Researcher: This site on a replication protein from Gammaproteobacteria mixes oily side chains with charged groups and exposed backbone. How does a small helical binder cover the oily parts without stranding polar groups away from water?

The target sequence is MLKNIQDLMNPGLESLEVKQAEGLSLFEAHKAFIEASIAKEKIDKKKIIENKMIVSYLLPSCSDKVRAVPNAVLRGALFGVVGRGRRKHEDNVLKTTINGISLRYTGKQLDQSDLDVWAECFRLNQGFRLGEEIFFSSKAFLLGIGRNNGKTDRDWLYSCFRRLMGAVVEIGDGHCFYTGQLLQHWYRDEKTGKNSLVLNQKLLPFFQTQFWTGLILEQRLLLKNKSLAKWLHGFYSTHKNPFEYKVEKLMDLCGSDVVVVKTFKQKLKKALIELNSATGWECLIDENHLVHVKKK

The starting binder, our first baseline, is DDDDDELYRRMNREFKKDDKRLLKTMSIEEIIALLIAFQKASRANVGTLYGRILQNQIRVVVAELQRRIRDDDDDDD

This is the structural model for those sequences.
């Protein structure tokens, strides 16, 4: 037992499975690992002091049912309402935003599925310094965004990573400014099937208190394949008590490729019903073409 | 597979409850040591059930560290 505890503290990677074969339950092996790690702290106090500063580089801790996302990318057309296969390449385009936010974009147009992928990248980075190399399996990533692990799903995921890496953004939210890629690095080892990614540490200020929103994953999943409703979900998630918006303003903010306001209003009515079903928020368009969302 | 997912959810519930209780008894230095140990174990267990469990436990540990650092900053003001 004591020898096994010390083995658990040494990160023998497969050691818990071995400890289970040696007669320890997974719960017992894990509790022993915790106890040994605490005991080692009393020995390695100097090493702990060296790592104290790392905590200041960590993302906000959220449950696995929430996705932390900067408000600056939810309050405009960066992750827009774009038909698949109709993505255009944009060169230094100023994206529509609400006041106080600036967004400029170069790359293939991004959609709400790309947002879900980008948010999952941050979730996997939780607990590690932002800017560190983060390792993951494609299966675990796809599970984290509610997708199957088929070849088509993996190829789709890799296309999202390439699109996020190939894009340059300029984001300002009034308290900080970022110019760079949305995803700095992605690599997949063909031999092991292990992936790695890197997010730029300069994105950290967008996760300071009051500058980010926690999106409820279950609500995002209920809105699967419903691009406009997903955009509305992100946008209104950033508002505690949303004031009314004109239909035309939301059309611009979401980056719709629909050019006729009447057509967009019809799509918006459907999307507001979908949003209500997923969230319980009361949504309507009044006779003056103002959109009202009352959150619970 | 589906059996692994149910085991994962059950174990996360049990470990999360136990971890919160344990963390209340630990110093900030002990919690940092635990975080470092979990980070190493997580890197070594990518793609496994235990790796998924460790990711959730890391979240719980980080949440407690961030809470205590906020409390210390408020006290210093």
């Amino acid at each position: 037992m004591l020898k096994n505890i010390q083995d658990l503290m040494n990160p023998g990677l497969e050691s818990l499975e071995v400890k289970q074969a040696e007669g320890l339950s997974l719960f017992e092996a894990h509790k022993a690992f915790i106890e040994a790690s605490i005991a080692k702290e009393k020995i390695d106090k100097k090493k702990i002091i060296e790592n104290k500063m790392i905590v200041s580089y960590l993302l906000p801790s959220c449950s696995d049912k929430v996705r932390a996302v900067p408000n600056a990318v939810l309050r405009g057309a960066l992750f827009g309402v774009v038909g698949r296969g109709r993505r255009k390449h944009e060169d230094n385009v100023l994206k529509t935003t609400i006041n106080g936010i600036s967004l400029r974009y170069t790359g293939k147009q991004l959609d709400q599925s790309d947002l879900d992928v980008w948010a999952e990248c941050f979730r996997l980075n939780q607990g590690f310094r932002l800017g560190e190399e983060i390792f993951f399996s494609s299966k675990a990533f796809l599970l984290g965004i509610g997708r199957n692990n088929g070849k088509t799903d993996r190829d789709w995921l890799y296309s999202c990573f390439r699109r996020l890496m190939g894009a340059v953004v300029e984001i300002g939210d009034g308290h900080c400014f970022y110019t760079g890629q949305l995803l700095q690095h992605w690599y997949r080892d063909e031999k092991t099937g292990k992936n790695s990614l890197v997010l730029n540490q300069k994105l950290l200020p967008f996760f300071q208190t009051q500058f980010w929103t926690g999106l409820i994953l279950e609500q995002r999943l209920l809105l699967k394949n419903k691009s406009l409703a997903k955009w509305l979900h992100g946008f209104y998630s950033t508002h505690k008590n949303p004031f009314e918006y004109k239909v035309e303003k939301l059309m611009d903010l979401c980056g719709s490729d629909v050019v006729v306001v009447k057509t967009f209003k019809q799509k918006l009515k459907k999307a507001l019903i979908e949003l209500n079903s997923a969230t319980g928020w009361e949504c309507l368009i009044d006779e003056n073409h103002l959109v009202h969302v009352k959150k619970k | 597979d589906d059996d692994d997912d149910e085991l994962y959810r059950r174990m996360n519930r049990e470990f999360k409850k136990d971890d919160k209780r344990l963390l209340k008894t630990m110093s900030i230095e002990e919690i940092i040591a635990l975080l470092i140990a979990f980070q190493k174990a997580s890197r070594a267990n990518v793609g496994t059930l235990y790796g998924r469990i460790l990711q959730n436990q890391i979240r719980v540990v980080v949440a407690e560290l961030q809470r205590r650092i906020r409390d210390d900053d408020d006290d210093d003001d």

Modeller: Each trial tests substitutions against the baseline, the best design so far. All structures and binding outcomes here are computed, and none is measured.

Researcher: What happens with alanine in place of Val62, in the binder's third helix?

Modeller: It is predicted to strengthen binding, and becomes the baseline. Valine rests against target Leu58 and Ser61, whereas alanine only grazes them and Gly127. Binder Arg59 loses its backbone hydrogen bond to target Ser61, but binder Gln66 gains a bond to that serine. The smaller side chain may let the helix settle more comfortably.

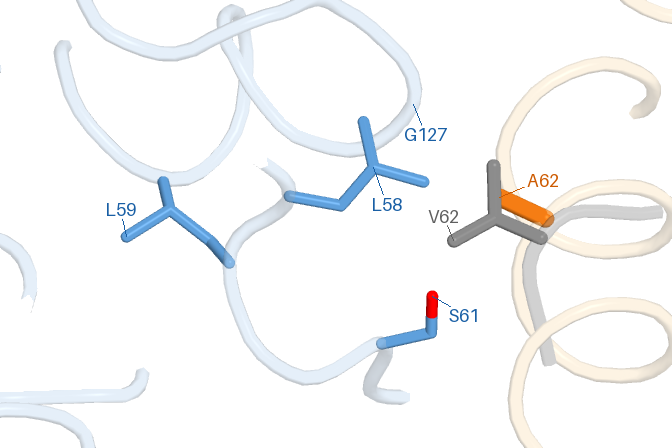
Alanine in place of binder Val62, with the old side chain gray, the new one orange, and target Leu58, Leu59, Ser61 and Gly127 blue. The close-ups each come from a single predicted structure, whose polar contacts are dashed; the text goes by what most predictions agree on, which may be fewer bonds.

Researcher: And lysine in place of Ala44, in the binder's second helix?

Modeller: Predicted binding is essentially unchanged, so alanine stays. Lysine turns a glancing contact with target Met9 and Asn10 into a hydrogen bond with Asn10, while binder Met26 loses target Ile38. A new hydrogen bond may bring little when water can satisfy both partners anyway.

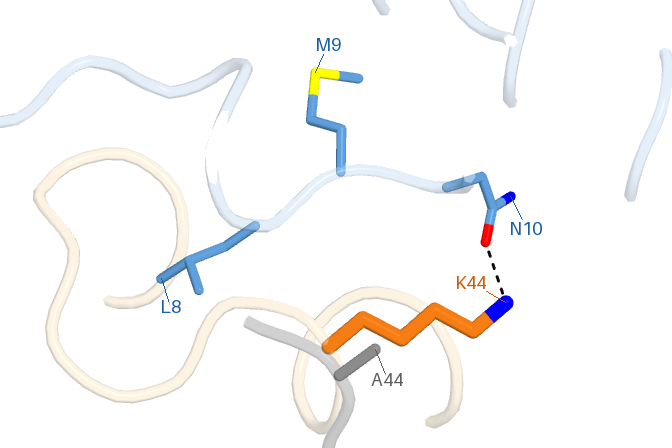
Lysine in place of binder Ala44, near target Leu8, Met9 and Asn10.

Researcher: What about tyrosine in place of Leu34 and leucine in place of Tyr50, in the binder's second and third helices?

Modeller: The pair is predicted to leave binding about level, and is not kept. Tyr34 extends leucine's contact with target Ile34 to Ile38. Leu50 loses tyrosine's packing and hydrogen bond with target His30, though binder Leu54 now meets that histidine. Gains and losses may cancel.

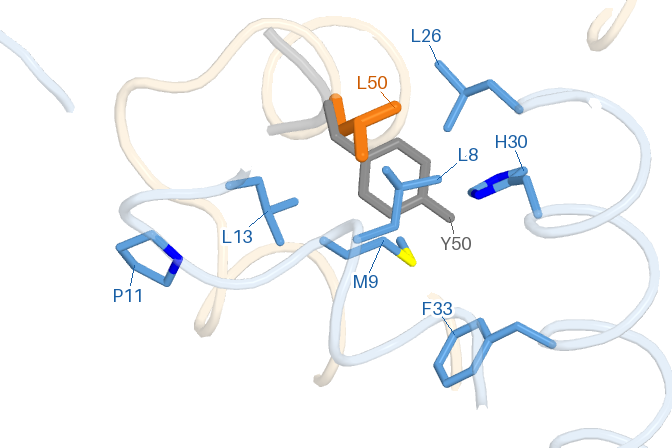
Leucine in place of binder Tyr50, with target residues including Leu26, His30 and Phe33.

Researcher: Next is glutamate in place of Val46, in the loop after the binder's second helix, with valine in place of Ile69 in the third.

Modeller: Together they are predicted to weaken binding greatly, and are dropped. Val46 lies against target Phe135, Phe136 and Lys194. Glutamate forms a salt bridge with the lysine but loses Phe136, while Val69 retains isoleucine's contact with target Val55. Placing a charge beside aromatic rings could be costly, though neither substitution is isolated.

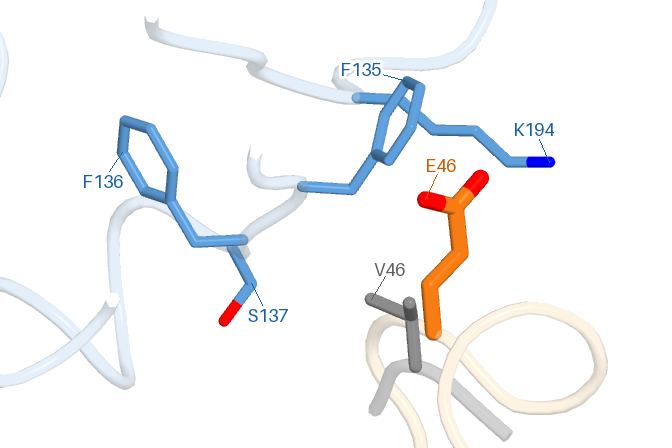
Glutamate in place of binder Val46, beside target Phe135, Phe136, Ser137 and Lys194.

Researcher: How about glutamate in place of Leu7 and glutamine in place of Glu30, in the binder's first and second helices?

Modeller: This pair is predicted to strengthen binding, and both enter the baseline. Position 7 has no lasting target contact either way. Gln30 keeps glutamate's contact with target Ile38 but gives up the salt bridge to Lys42. Elsewhere, binder Ala37 gains target Phe33, and binder Tyr50 gains target Leu26. A neutral amide may suit the oily isoleucine better, but the credit belongs to the pair.

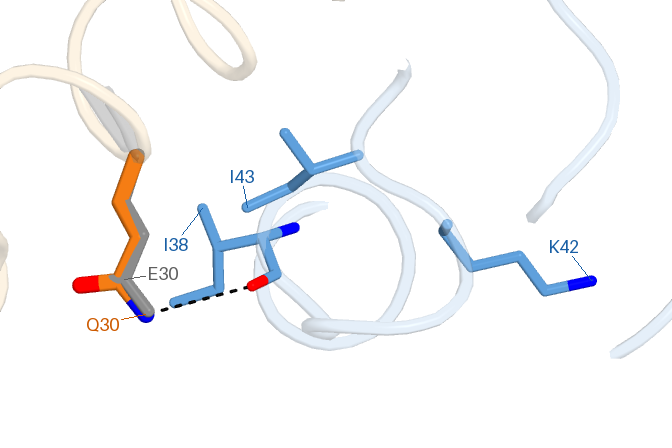
Glutamine in place of binder Glu30, near target Ile38, Lys42 and Ile43.

Researcher: What follows from alanine in place of Lys40, in the binder's second helix, with phenylalanine in place of Tyr50?

Modeller: They are predicted to weaken binding, so the baseline stands. Ala40 removes a positive charge near target Lys47 and just brushes Met9. Phe50 keeps target Leu26 and adds Leu16 but, lacking the hydroxyl, loses the hydrogen bond to His30 along with the packing there. That bond vanishes in the neutral Leu50 trial too, so its loss alone is an incomplete explanation.

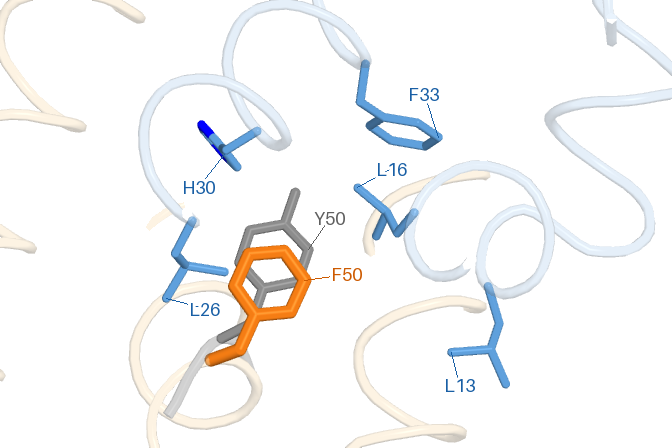
Phenylalanine in place of binder Tyr50, among target Leu13, Leu16, Leu26, His30 and Phe33.

Researcher: Now take threonine in place of Ala41, glutamate in place of Arg59 and methionine in place of Ile69, across the binder's second and third helices.

Modeller: The set is predicted to weaken binding sharply, and is discarded. Thr41 loses alanine's fit against target Phe33. Glu59 replaces a like-charge pairing with target Arg123 by a salt bridge, but forfeits arginine's hydrogen bond to that residue's backbone and its packing there and on Gln126. Met69 touches target Lys52 as well as Val55. Matching charges evidently cannot rescue this combination.

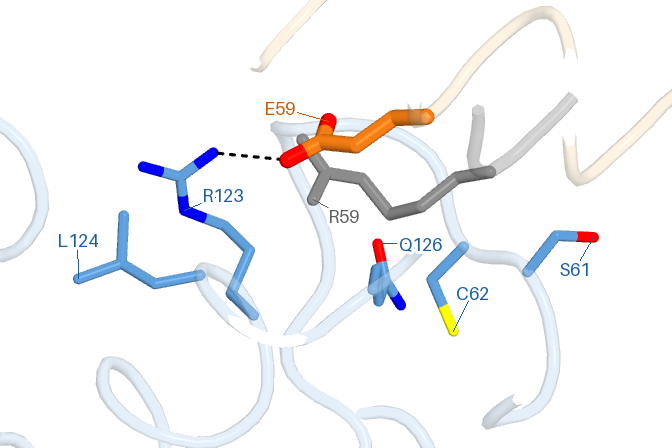
Glutamate in place of binder Arg59, with target residues including Arg123, Leu124 and Gln126.

Researcher: And glutamate in place of Gln30, proline in place of Val46, and serine in place of Asn56 in the binder's third helix?

Modeller: These are predicted to weaken binding greatly, and none is kept. Glu30 still meets target Ile38, and Ser56 loses asparagine's faint contact with target Asp64. Pro46 makes a backbone hydrogen bond to target Lys194 but loses Phe136. Both replacements for Val46 shed that ring, which suggests it matters, although each comes with other substitutions.

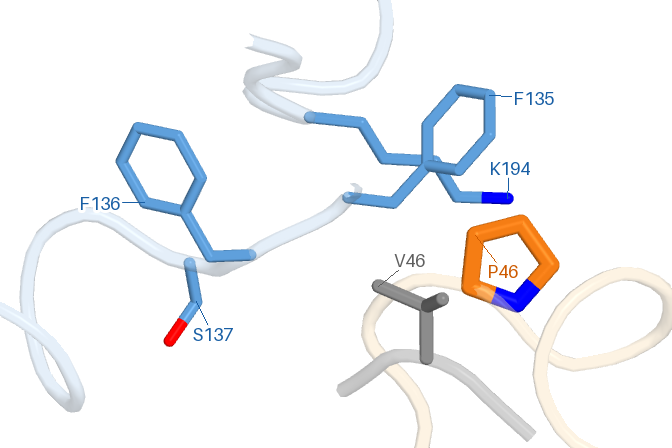
Proline in place of binder Val46, beside target Phe135, Phe136, Ser137 and Lys194.

Researcher: What does proline in place of Glu14 do, in the binder's first helix?

Modeller: It is predicted to weaken binding, so glutamate remains. The original only skims target Phe27, and proline loses even that. The binder also shifts, with its Met11 leaving target Leu26 and its Phe15 leaving target His30. Proline cannot donate a backbone hydrogen bond, so it probably distorts the helix that positions those residues.

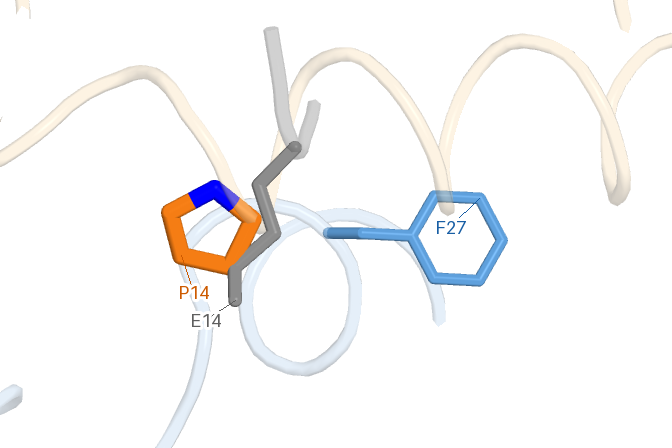
Proline in place of binder Glu14, near target Phe27.

Researcher: Suppose we pair tyrosine in place of Leu34 with leucine in place of Gln66, in the binder's third helix.

Modeller: That is predicted to weaken binding, and the baseline holds. Tyr34 touches target Ile34 and Ile38, as leucine does in this baseline. Leu66 leans on target Leu58 but cannot reproduce glutamine's hydrogen bonds to Ser61 and the backbone of Leu59. Since Tyr34 also appears in a neutral trial, those lost bonds are the likelier cause.

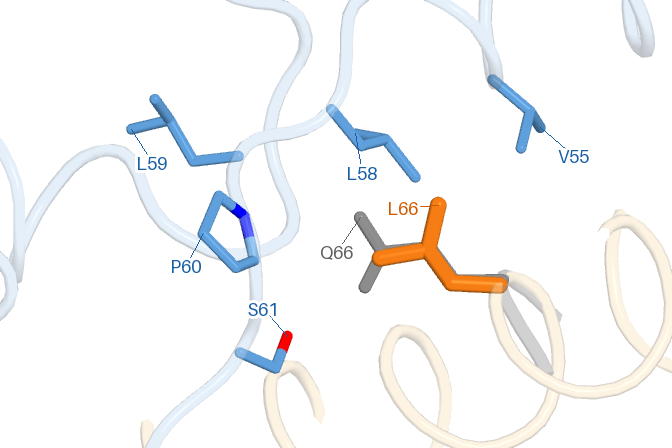
Leucine in place of binder Gln66, by target Val55, Leu58, Leu59, Pro60 and Ser61.

Researcher: What of arginine in place of Asp1 at the binder's tip, threonine in place of Asp19 in its first helix, and serine in place of Asn56?

Modeller: The trio is predicted to strengthen binding, and forms the new baseline. Arg1 abandons the salt bridge to target Lys139, which binder Asp2 takes over. Thr19 trades a hydrogen bond with target His30 for light contact with His30 and Ile34. Ser56, like asparagine, hardly reaches target Asp64. Elsewhere, binder Lys16 pairs with that aspartate and binder Asp5 meets target Leu143. The benefit may be indirect, with no single substitution clearly responsible.

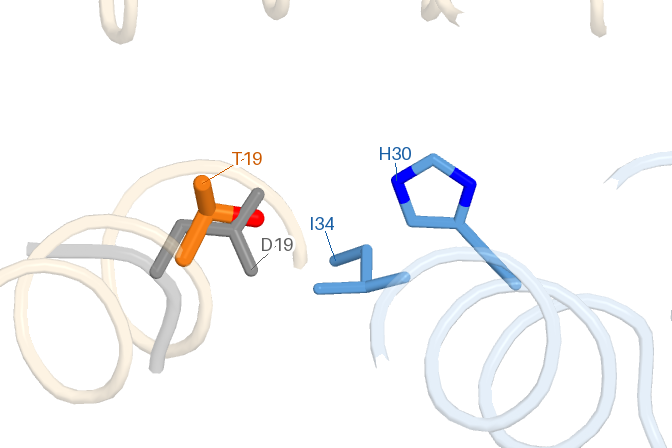
Threonine in place of binder Asp19, near target His30 and Ile34.

Researcher: How do leucine in place of Phe15 and phenylalanine in place of Leu35 fare, in the binder's first and second helices?

Modeller: They are predicted to weaken binding, and are set aside. Phe15 spans target Leu26, Phe27 and His30, whereas leucine misses Leu26. Phe35 presses on target Gly127, which leucine only brushes. The first site may need the broad ring, or the second may be crowded by it.

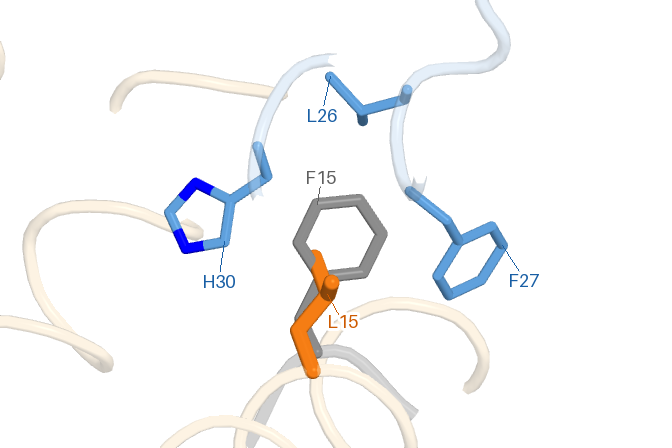
Leucine in place of binder Phe15, beside target Leu26, Phe27 and His30.

Researcher: And leucine in place of Gln39 with glutamate in place of Arg52, in the binder's second and third helices?

Modeller: This combination is predicted to weaken binding severely, and is not adopted. Leu39 keeps contact with target Phe128 but loses glutamine's hydrogen bond to the Gly127 backbone. Reversing the charge at position 52 swaps faint contacts with target Ala140 and Leu143 for one with Ser137, and binder Asp4 loses its salt bridge to target Lys139. A backbone group left unpartnered could explain part of the drop.

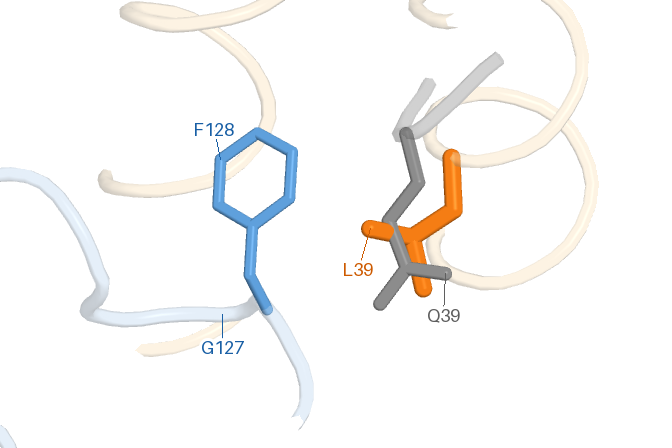
Leucine in place of binder Gln39, beside target Gly127 and Phe128.

Researcher: What about lysine in place of Ala33, in the binder's second helix?

Modeller: Predicted binding hardly moves, so alanine stays. Alanine touches target Glu41, while lysine lies against Ile43 and forms no salt bridge with the glutamate. One modest contact seems to replace another.

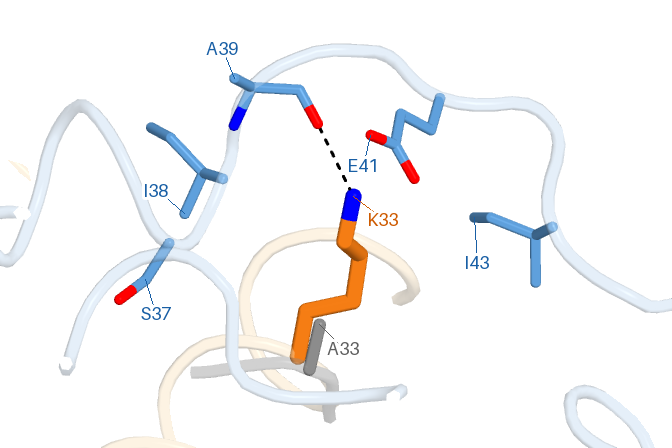
Lysine in place of binder Ala33, with target residues including Ile38, Glu41 and Ile43.

Researcher: Which design is best overall?

Modeller: The one carrying Arg1, Glu7, Thr19, Gln30, Ser56 and Ala62. It is predicted to bind far more strongly than the start, with a confidently modelled interface.

Its sequence is RDDDDEEYRRMNREFKKDTKRLLKTMSIEQIIALLIAFQKASRANVGTLYGRILQSQIRVVAAELQRRIRDDDDDDD

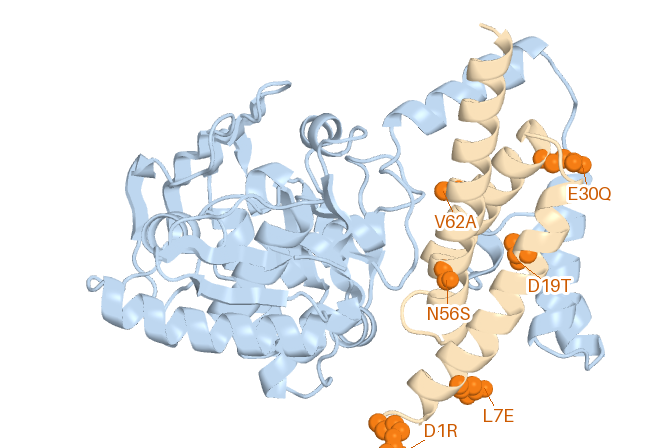
The final complex, with the target pale blue, the binder pale orange and the side chains that differ from the start as orange spheres.

Researcher: So what does this target want from a binder?

Modeller: The predictions favor hydrophobic cover with well-placed polar groups. Binder Phe15, the untested Phe38 and Tyr50 supply rings for the target surface around Leu26, His30 and Phe33. Binder Val46 gives target Phe135 and Phe136 a compact oily partner, and binder Ile69 covers target Val55. Binder Gln39 and Gln66 offer amides to the target backbone at Gly127, Leu59 and Ser61.

The clearest single preference is for a small side chain, alanine, at binder position 62. Grouped substitutions also point, less firmly, to keeping alanine at 41, arginine at 59 and neutral glutamine at 30. The predictions argue against proline at 14 in the first helix, against swapping the backbone-binding glutamines for leucine, and against gaining a salt bridge at the expense of existing packing.